The starting design was a 75-residue minibinder set against an Ig-like C2-type domain of the human probable oxidoreductase PXDNL.

The target: PKALAVFTQLPQDTSVEVGKNINISCHAQGEPQPIITWNKEGVQITESGKFHVDDEGTLTIYDAGFPDQGRYECVARNSFGLAVTNMFLT

The starting design: MKKTNNVTLYVGLPIELDDEEILEQVLDFQRRLKENFGDVFEYDEEEIRAKIEEEREKDPEDGYVVFEFRVTYDD

The binder's first strand ran alongside the target's strand at Leu82 to Thr85, joined to it by backbone hydrogen bonds. Its first helix covered the target's N-terminal stretch, from Lys2 to Leu10, and its second strand made contacts at the margins. Every structure and binding outcome described here came from computation, not from measurement.

## Phe37 to Asn

Once the binder's Phe37 became Asn, binding was expected to decrease relative to the starting design. The ring, on the first helix, had lain across the target's Phe7, Thr8, Gln9 and Leu10. Asn touched Leu10 and hydrogen-bonded to the Phe7 backbone, but the binder's Asn36 lost its own bond there. A small amide was probably a poor exchange for that broad nonpolar cover, and Phe37 stayed.

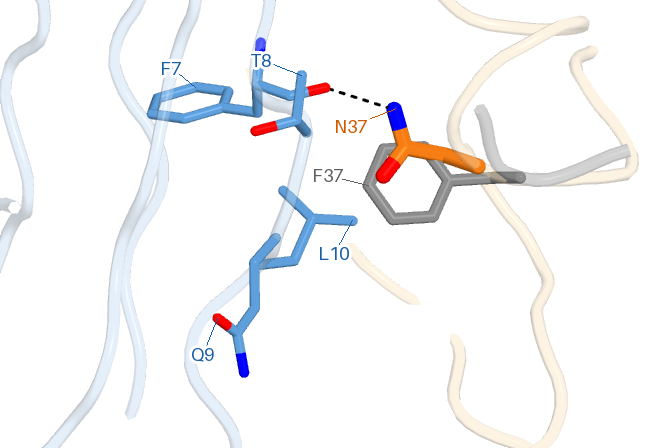
Phe37 to Asn beside the target's Phe7, Thr8, Gln9 and Leu10, with the old side chain gray, the new one orange and target residues blue. Each close-up shows one of several predicted models, with close polar atoms joined by dashes; the discussion ignores those that don't recur across predictions.

## Tyr64 to Trp

With Tyr64 to Trp, on the binder's second strand, the model had it binding about the same. Both rings rested on the target's Leu82, but only Tyr hydrogen-bonded to the target's Arg77, so that bond looked dispensable. Here, as after every tie, the working design went on unchanged.

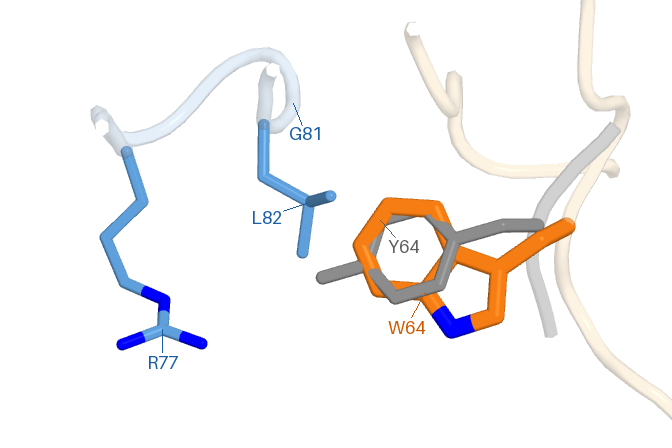
Tyr64 to Trp near the target's Arg77, Gly81 and Leu82.

## Asp75 to Glu

In the Asp75 to Glu mutant, predicted recognition of the target was intact. Either acid, at the binder's very end, hydrogen-bonded to the target's Gln12, and the extra length seemed immaterial.

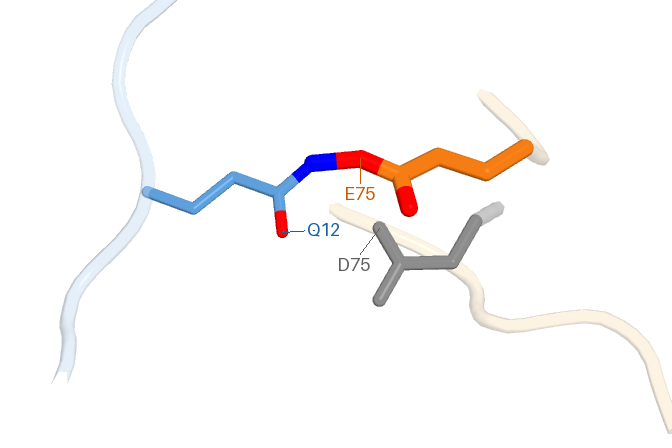
Asp75 to Glu with the target's Gln12.

## Glu21 to Lys

When we introduced Glu21 to Lys, what we saw in the prediction was steady binding. This position on the binder's first helix lost its salt bridge to the target's Lys2, and the binder's Val71 came off the target's Leu10. Even a charge reversal was tolerated, suggesting that the ion pair contributed little.

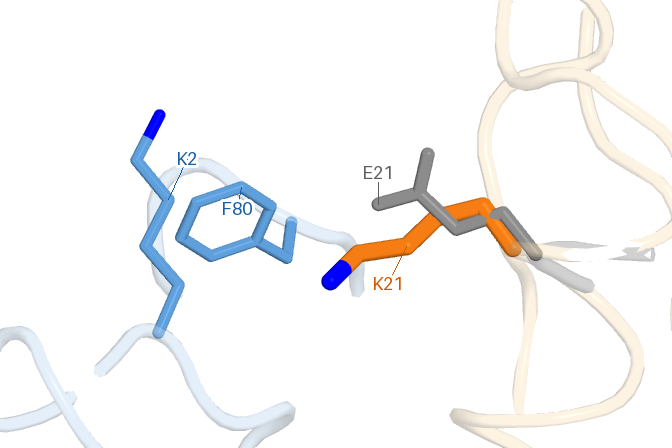
Glu21 to Lys near the target's Lys2 and Phe80.

## Glu21 to Gln

The next mutant was Glu21 to Gln, and computed binding was preserved. The neutral amide also gave up the target's Lys2, while the binder's Pro14 picked up the target's Phe80. Again the salt bridge appeared optional.

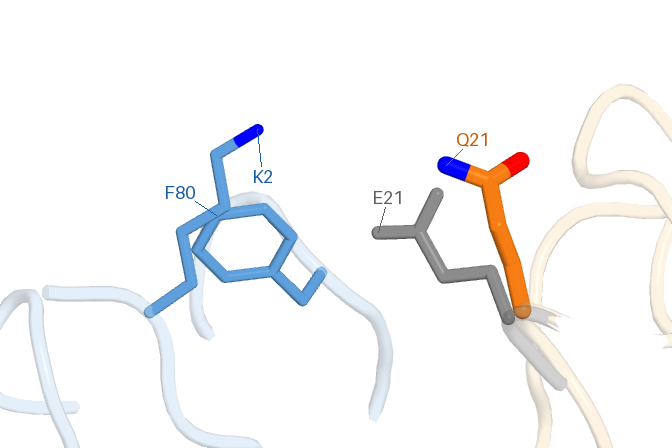
Glu21 to Gln near the target's Lys2 and Phe80.

## Leu13 to Ile

With Leu13 to Ile in place, binding was expected to stay level. Both isomers reached from the binder's loop to the target's Leu4, a nonpolar contact apparently indifferent to branching.

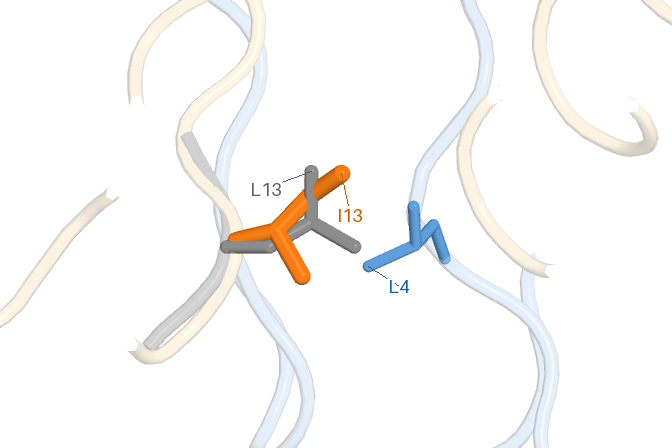
Leu13 to Ile with the target's Leu4.

## Gln25 to Leu

As for Gln25 to Leu, it was predicted to bind far better. On the binder's first helix, Gln had sat against the target's Leu4 and Phe80. Leu kept both and added Lys2 and Ala3, while the binder's Phe29 gained the target's Ala5. Hydrocarbon probably suited this greasy patch better than an amide, which is costly to strip of water. The gain came even though the binder's Arg32 lost its hydrogen bonds to the target's Leu4 and Gln29 backbones. This mutant became the working design.

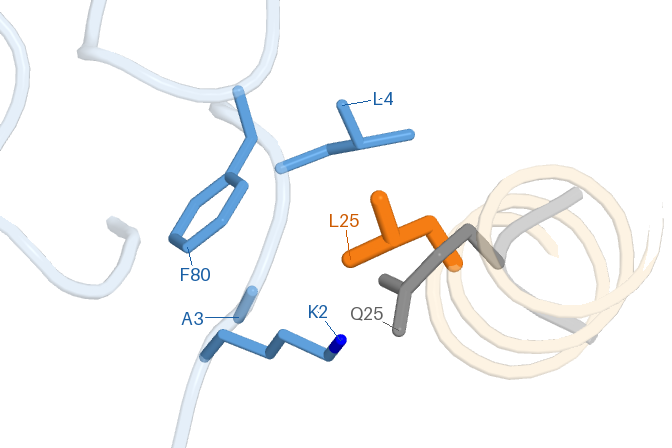
Gln25 to Leu among the target's Lys2, Ala3, Leu4 and Phe80.

## Asn5 to Gln, Tyr10 to Ala, Ile15 to Pro

In the mutant combining Asn5 to Gln, Tyr10 to Ala and Ile15 to Pro, modelled recognition was better. The pose shifted, with the binder's first strand sliding by two residues. Its Thr8 took over the backbone pairing with the target's Val84 from position 10, and Ala10 now paired with and leaned on the target's Leu82. The binder's Val7 moved onto the target's Phe7, replacing Leu9.

Where Asn5 had only grazed the target's Gln12, Gln5 lay against the target's Leu10 and hydrogen-bonded to Thr85 and the backbones of Pro11 and Asn86. Loop position 15 had no lasting contact before or after. The new register and polar anchor may have helped, but no substitution could be credited alone. All three were carried forward.

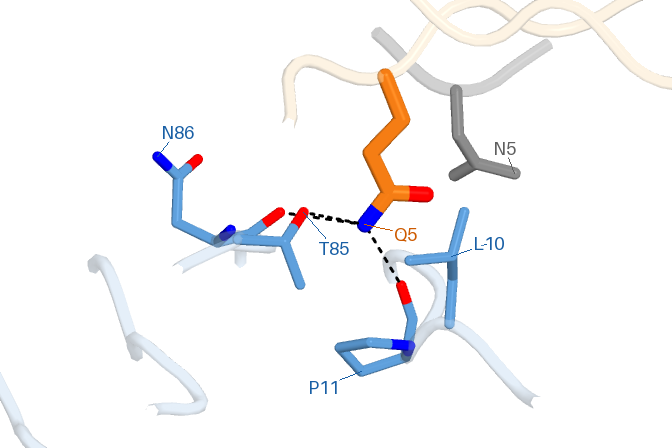
Asn5 to Gln with the target's Leu10, Pro11, Thr85 and Asn86, the old binder laid onto the new pose.

## Gly12 to Lys

Introducing Gly12 to Lys gave steady predicted binding. This binder strand residue now paired with the backbone of the target's Phe80. Lys retained that pairing and added contact with the target's Ser79 and Phe80, to no evident benefit.

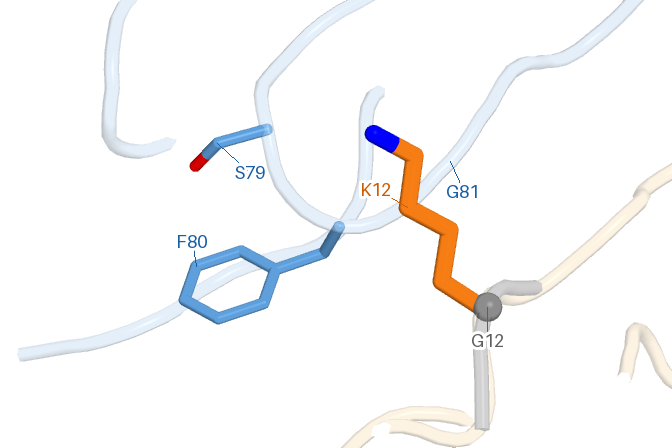
Gly12 to Lys beside the target's Ser79, Phe80 and Gly81.

## Asn6 to Ile, Gly12 to Lys, Ala50 to Glu

This mutant carried Asn6 to Ile, Gly12 to Lys and Ala50 to Glu; computed binding was preserved. The binder's positions 6 and 12 kept their backbone bonds to the target's Thr85 and Phe80, and position 50, on the second helix, remained off the interface. A new salt bridge from the binder's Lys3 to the target's Asp13 brought no net gain.

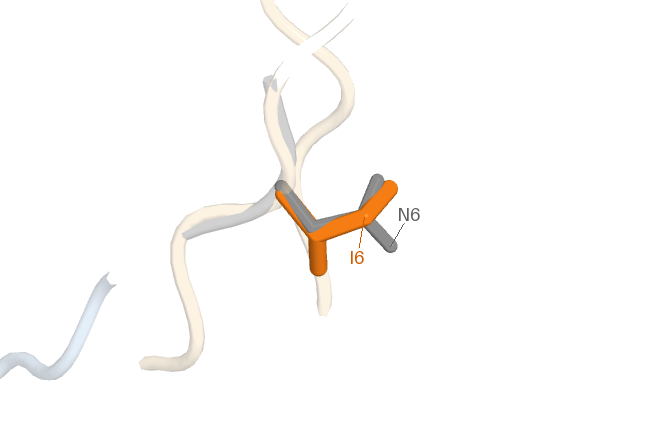
Asn6 to Ile, with no target residue close enough to be drawn.

## Arg32 to Gln

Once Arg32 became Gln, binding was expected to match the working design. Both side chains reached from the binder's helix to the target's Val6. Gln added a hydrogen bond to the target's Gln29, while the binder's Asn36 left the target's Thr8. The positive charge seemed unnecessary.

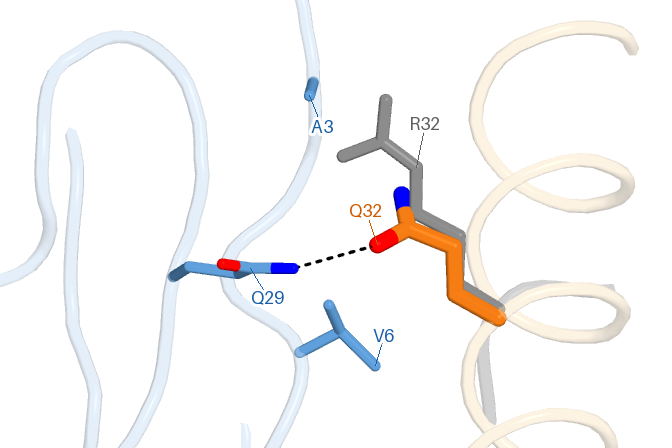
Arg32 to Gln near the target's Ala3, Val6 and Gln29.

## Asn6 to Ile

Taken alone, Asn6 to Ile was predicted to bind about the same. The bond to the target's Thr85 ran through the binder's backbone, which plausibly explained why a polar and a nonpolar side chain served equally.

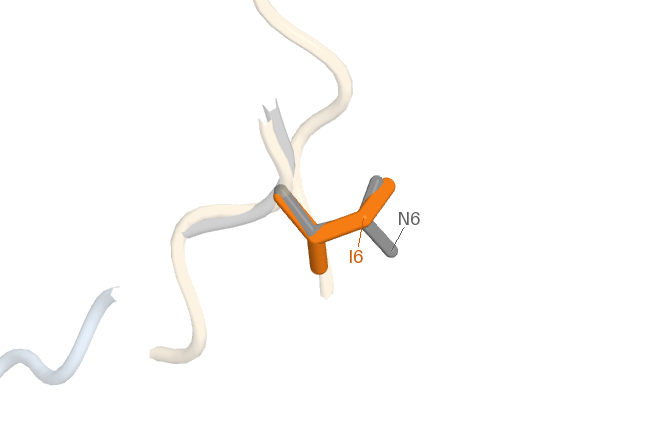
Asn6 to Ile on its own, with no target residue near enough to draw.

## Leu9 to Phe, Gly12 to Glu, Leu17 to Val

In the mutant with Leu9 to Phe, Gly12 to Glu and Leu17 to Val, predicted recognition was far poorer. The binder's Leu9 had rested on the target's Leu4; Phe also reached Leu82 and Ala83. Yet the binder's Leu25 and Phe29 lost the target's Ala3 and Ala83, respectively, as though the ring had crowded the helix. Glu12 kept the pairing with the target's Phe80, but the shorter Val17, in the binder's loop, lost touch with that residue. Any of the three could have contributed, and none was kept.

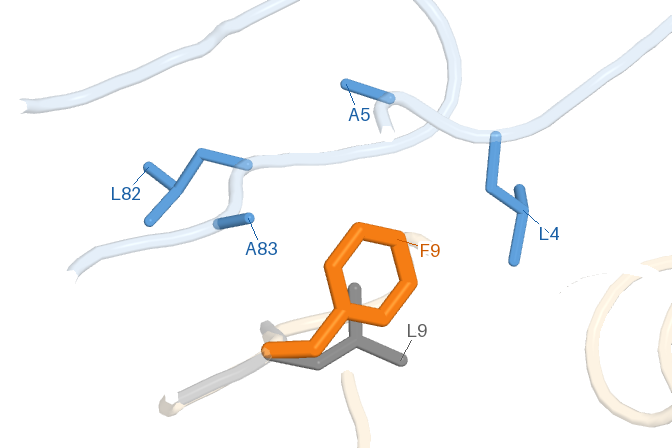
Leu9 to Phe among the target's Leu4, Ala5, Leu82 and Ala83.

## Gly12 to Arg

When we introduced Gly12 to Arg, modelled binding held steady. Like Lys, Arg maintained the backbone pairing and lay against the target's Phe80, and the binder's Tyr73 settled on the target's Gln12. Position 12 apparently had room for a long basic side chain without needing one.

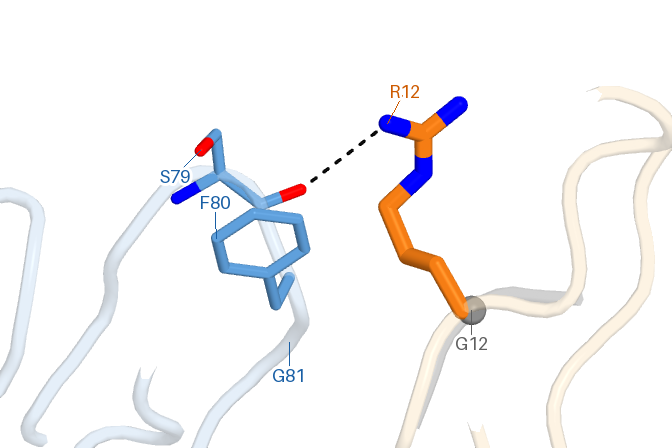
Gly12 to Arg beside the target's Ser79, Phe80 and Gly81.

## Gln5 to Ile, Leu9 to Ile, Val26 to Tyr

Next came Gln5 to Ile, Leu9 to Ile and Val26 to Tyr; computed binding was greatly diminished. Ile5 still met the target's Leu10 but could not make Gln's hydrogen bonds to Pro11, Thr85 and Asn86. Ile9 left the target's Leu4 and merely brushed Leu82 and Ala83. Helix position 26 hardly reached the target's Leu4 as either Val or Tyr. The losses on the binder's strand were the likelier causes, though neither was isolated, and the mutant was dropped.

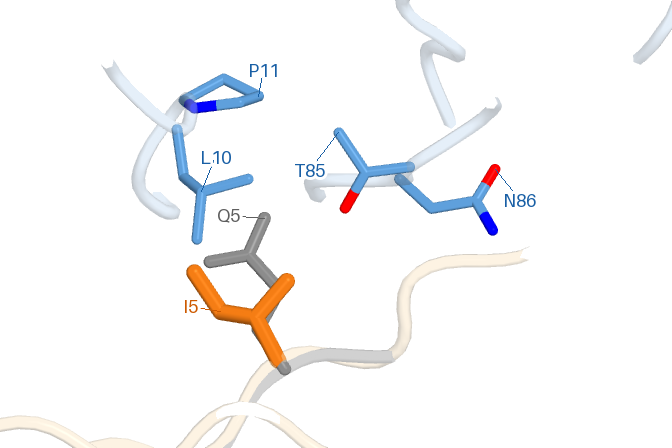
Gln5 to Ile with the target's Leu10, Pro11, Thr85 and Asn86.

## Leu17 to Met

With Leu17 changed to Met, binding was expected to stay level. Met, similarly nonpolar and long enough, preserved the binder loop's contact with the target's Phe80.

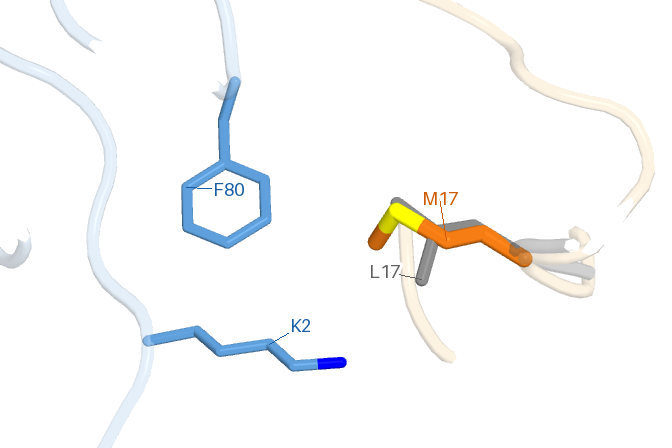
Leu17 to Met near the target's Lys2 and Phe80.

## Leu17 to Met, Leu33 to His, Asp75 to Glu

Combining Leu17 to Met, Leu33 to His and Asp75 to Glu left predicted binding about the same. Met17 held the target's Phe80, His33 largely withdrew from the target's Val6, and Glu75 lost a faint contact with the target's Gln12. The helix shed some other packing, perhaps offset by new bonds from the binder's Lys3 and Arg32 to the target's Asp13 and Leu4 backbone.

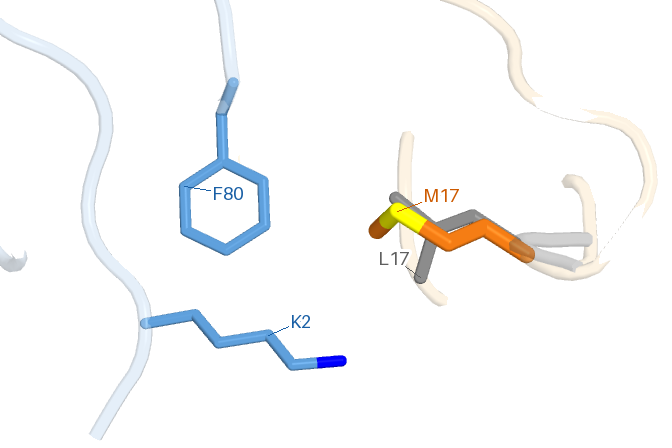
Leu17 to Met in the combined mutant, near the target's Lys2 and Phe80.

## Leu9 to Trp, Tyr73 to Asn, Asp75 to Asn

In the mutant with Leu9 to Trp, Tyr73 to Asn and Asp75 to Asn, modelled recognition was much poorer. Trp9 kept the target's Leu4 and added Ala83, but the binder's Leu25 and Phe29 lost the same contacts as with Phe9, and its Gln5 lost the bond to the target's Thr85. Near the binder's tail, where contacts had been faint, Asn73 hydrogen-bonded to the target's Gln12 and Asn75 made no lasting contact. Crowding at position 9 was a plausible but unproven cause, and the working design stood.

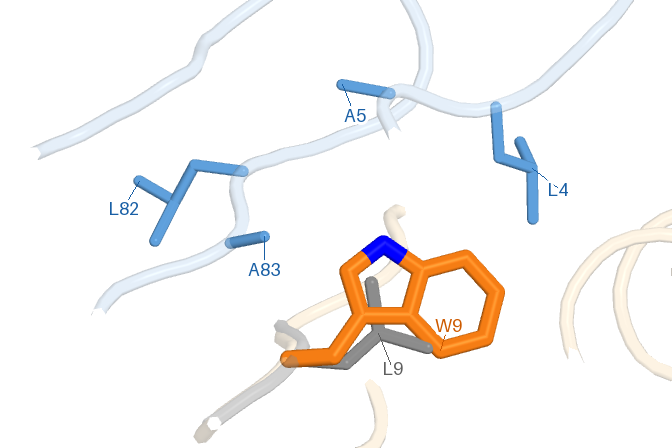
Leu9 to Trp among the target's Leu4, Ala5, Leu82 and Ala83.

## The final design

The best design overall carried Asn5 to Gln, Tyr10 to Ala, Ile15 to Pro and Gln25 to Leu. It was predicted to bind far better than the start, with a confidently modelled interface.

Its sequence: MKKTQNVTLAVGLPPELDDEEILELVLDFQRRLKENFGDVFEYDEEEIRAKIEEEREKDPEDGYVVFEFRVTYDD

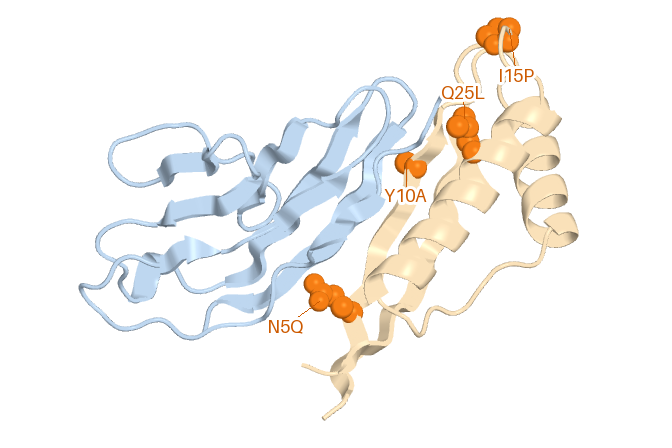
The whole final complex, with the target pale blue, the binder pale orange and side chains that differ from the start as orange spheres.

The predictions favored a binder strand paired through positions 6, 8, 10 and 12 with the target's Thr85, Val84, Leu82 and Phe80, beside a helix offering nonpolar cover. On that helix they favored Leu25 against the target's Leu4 and Phe80, and the ring of Phe37 over the target's Phe7 to Leu10, with Phe29 covering Leu4 to Val6 and Ala83. Less certainly, since the evidence came from combined substitutions, they favored a hydrogen-bonding Gln5, a small Ala10, Leu9, and a nonpolar residue at 17 long enough to reach the target's Phe80.

They argued against amides at binder positions 25 and 37, and cautioned against aromatic or beta-branched residues at 9, where every replacement came in a mutant predicted to bind far worse. Changing the charges or side-chain hydrogen bonds at positions 21, 32 and 64 made little computed difference.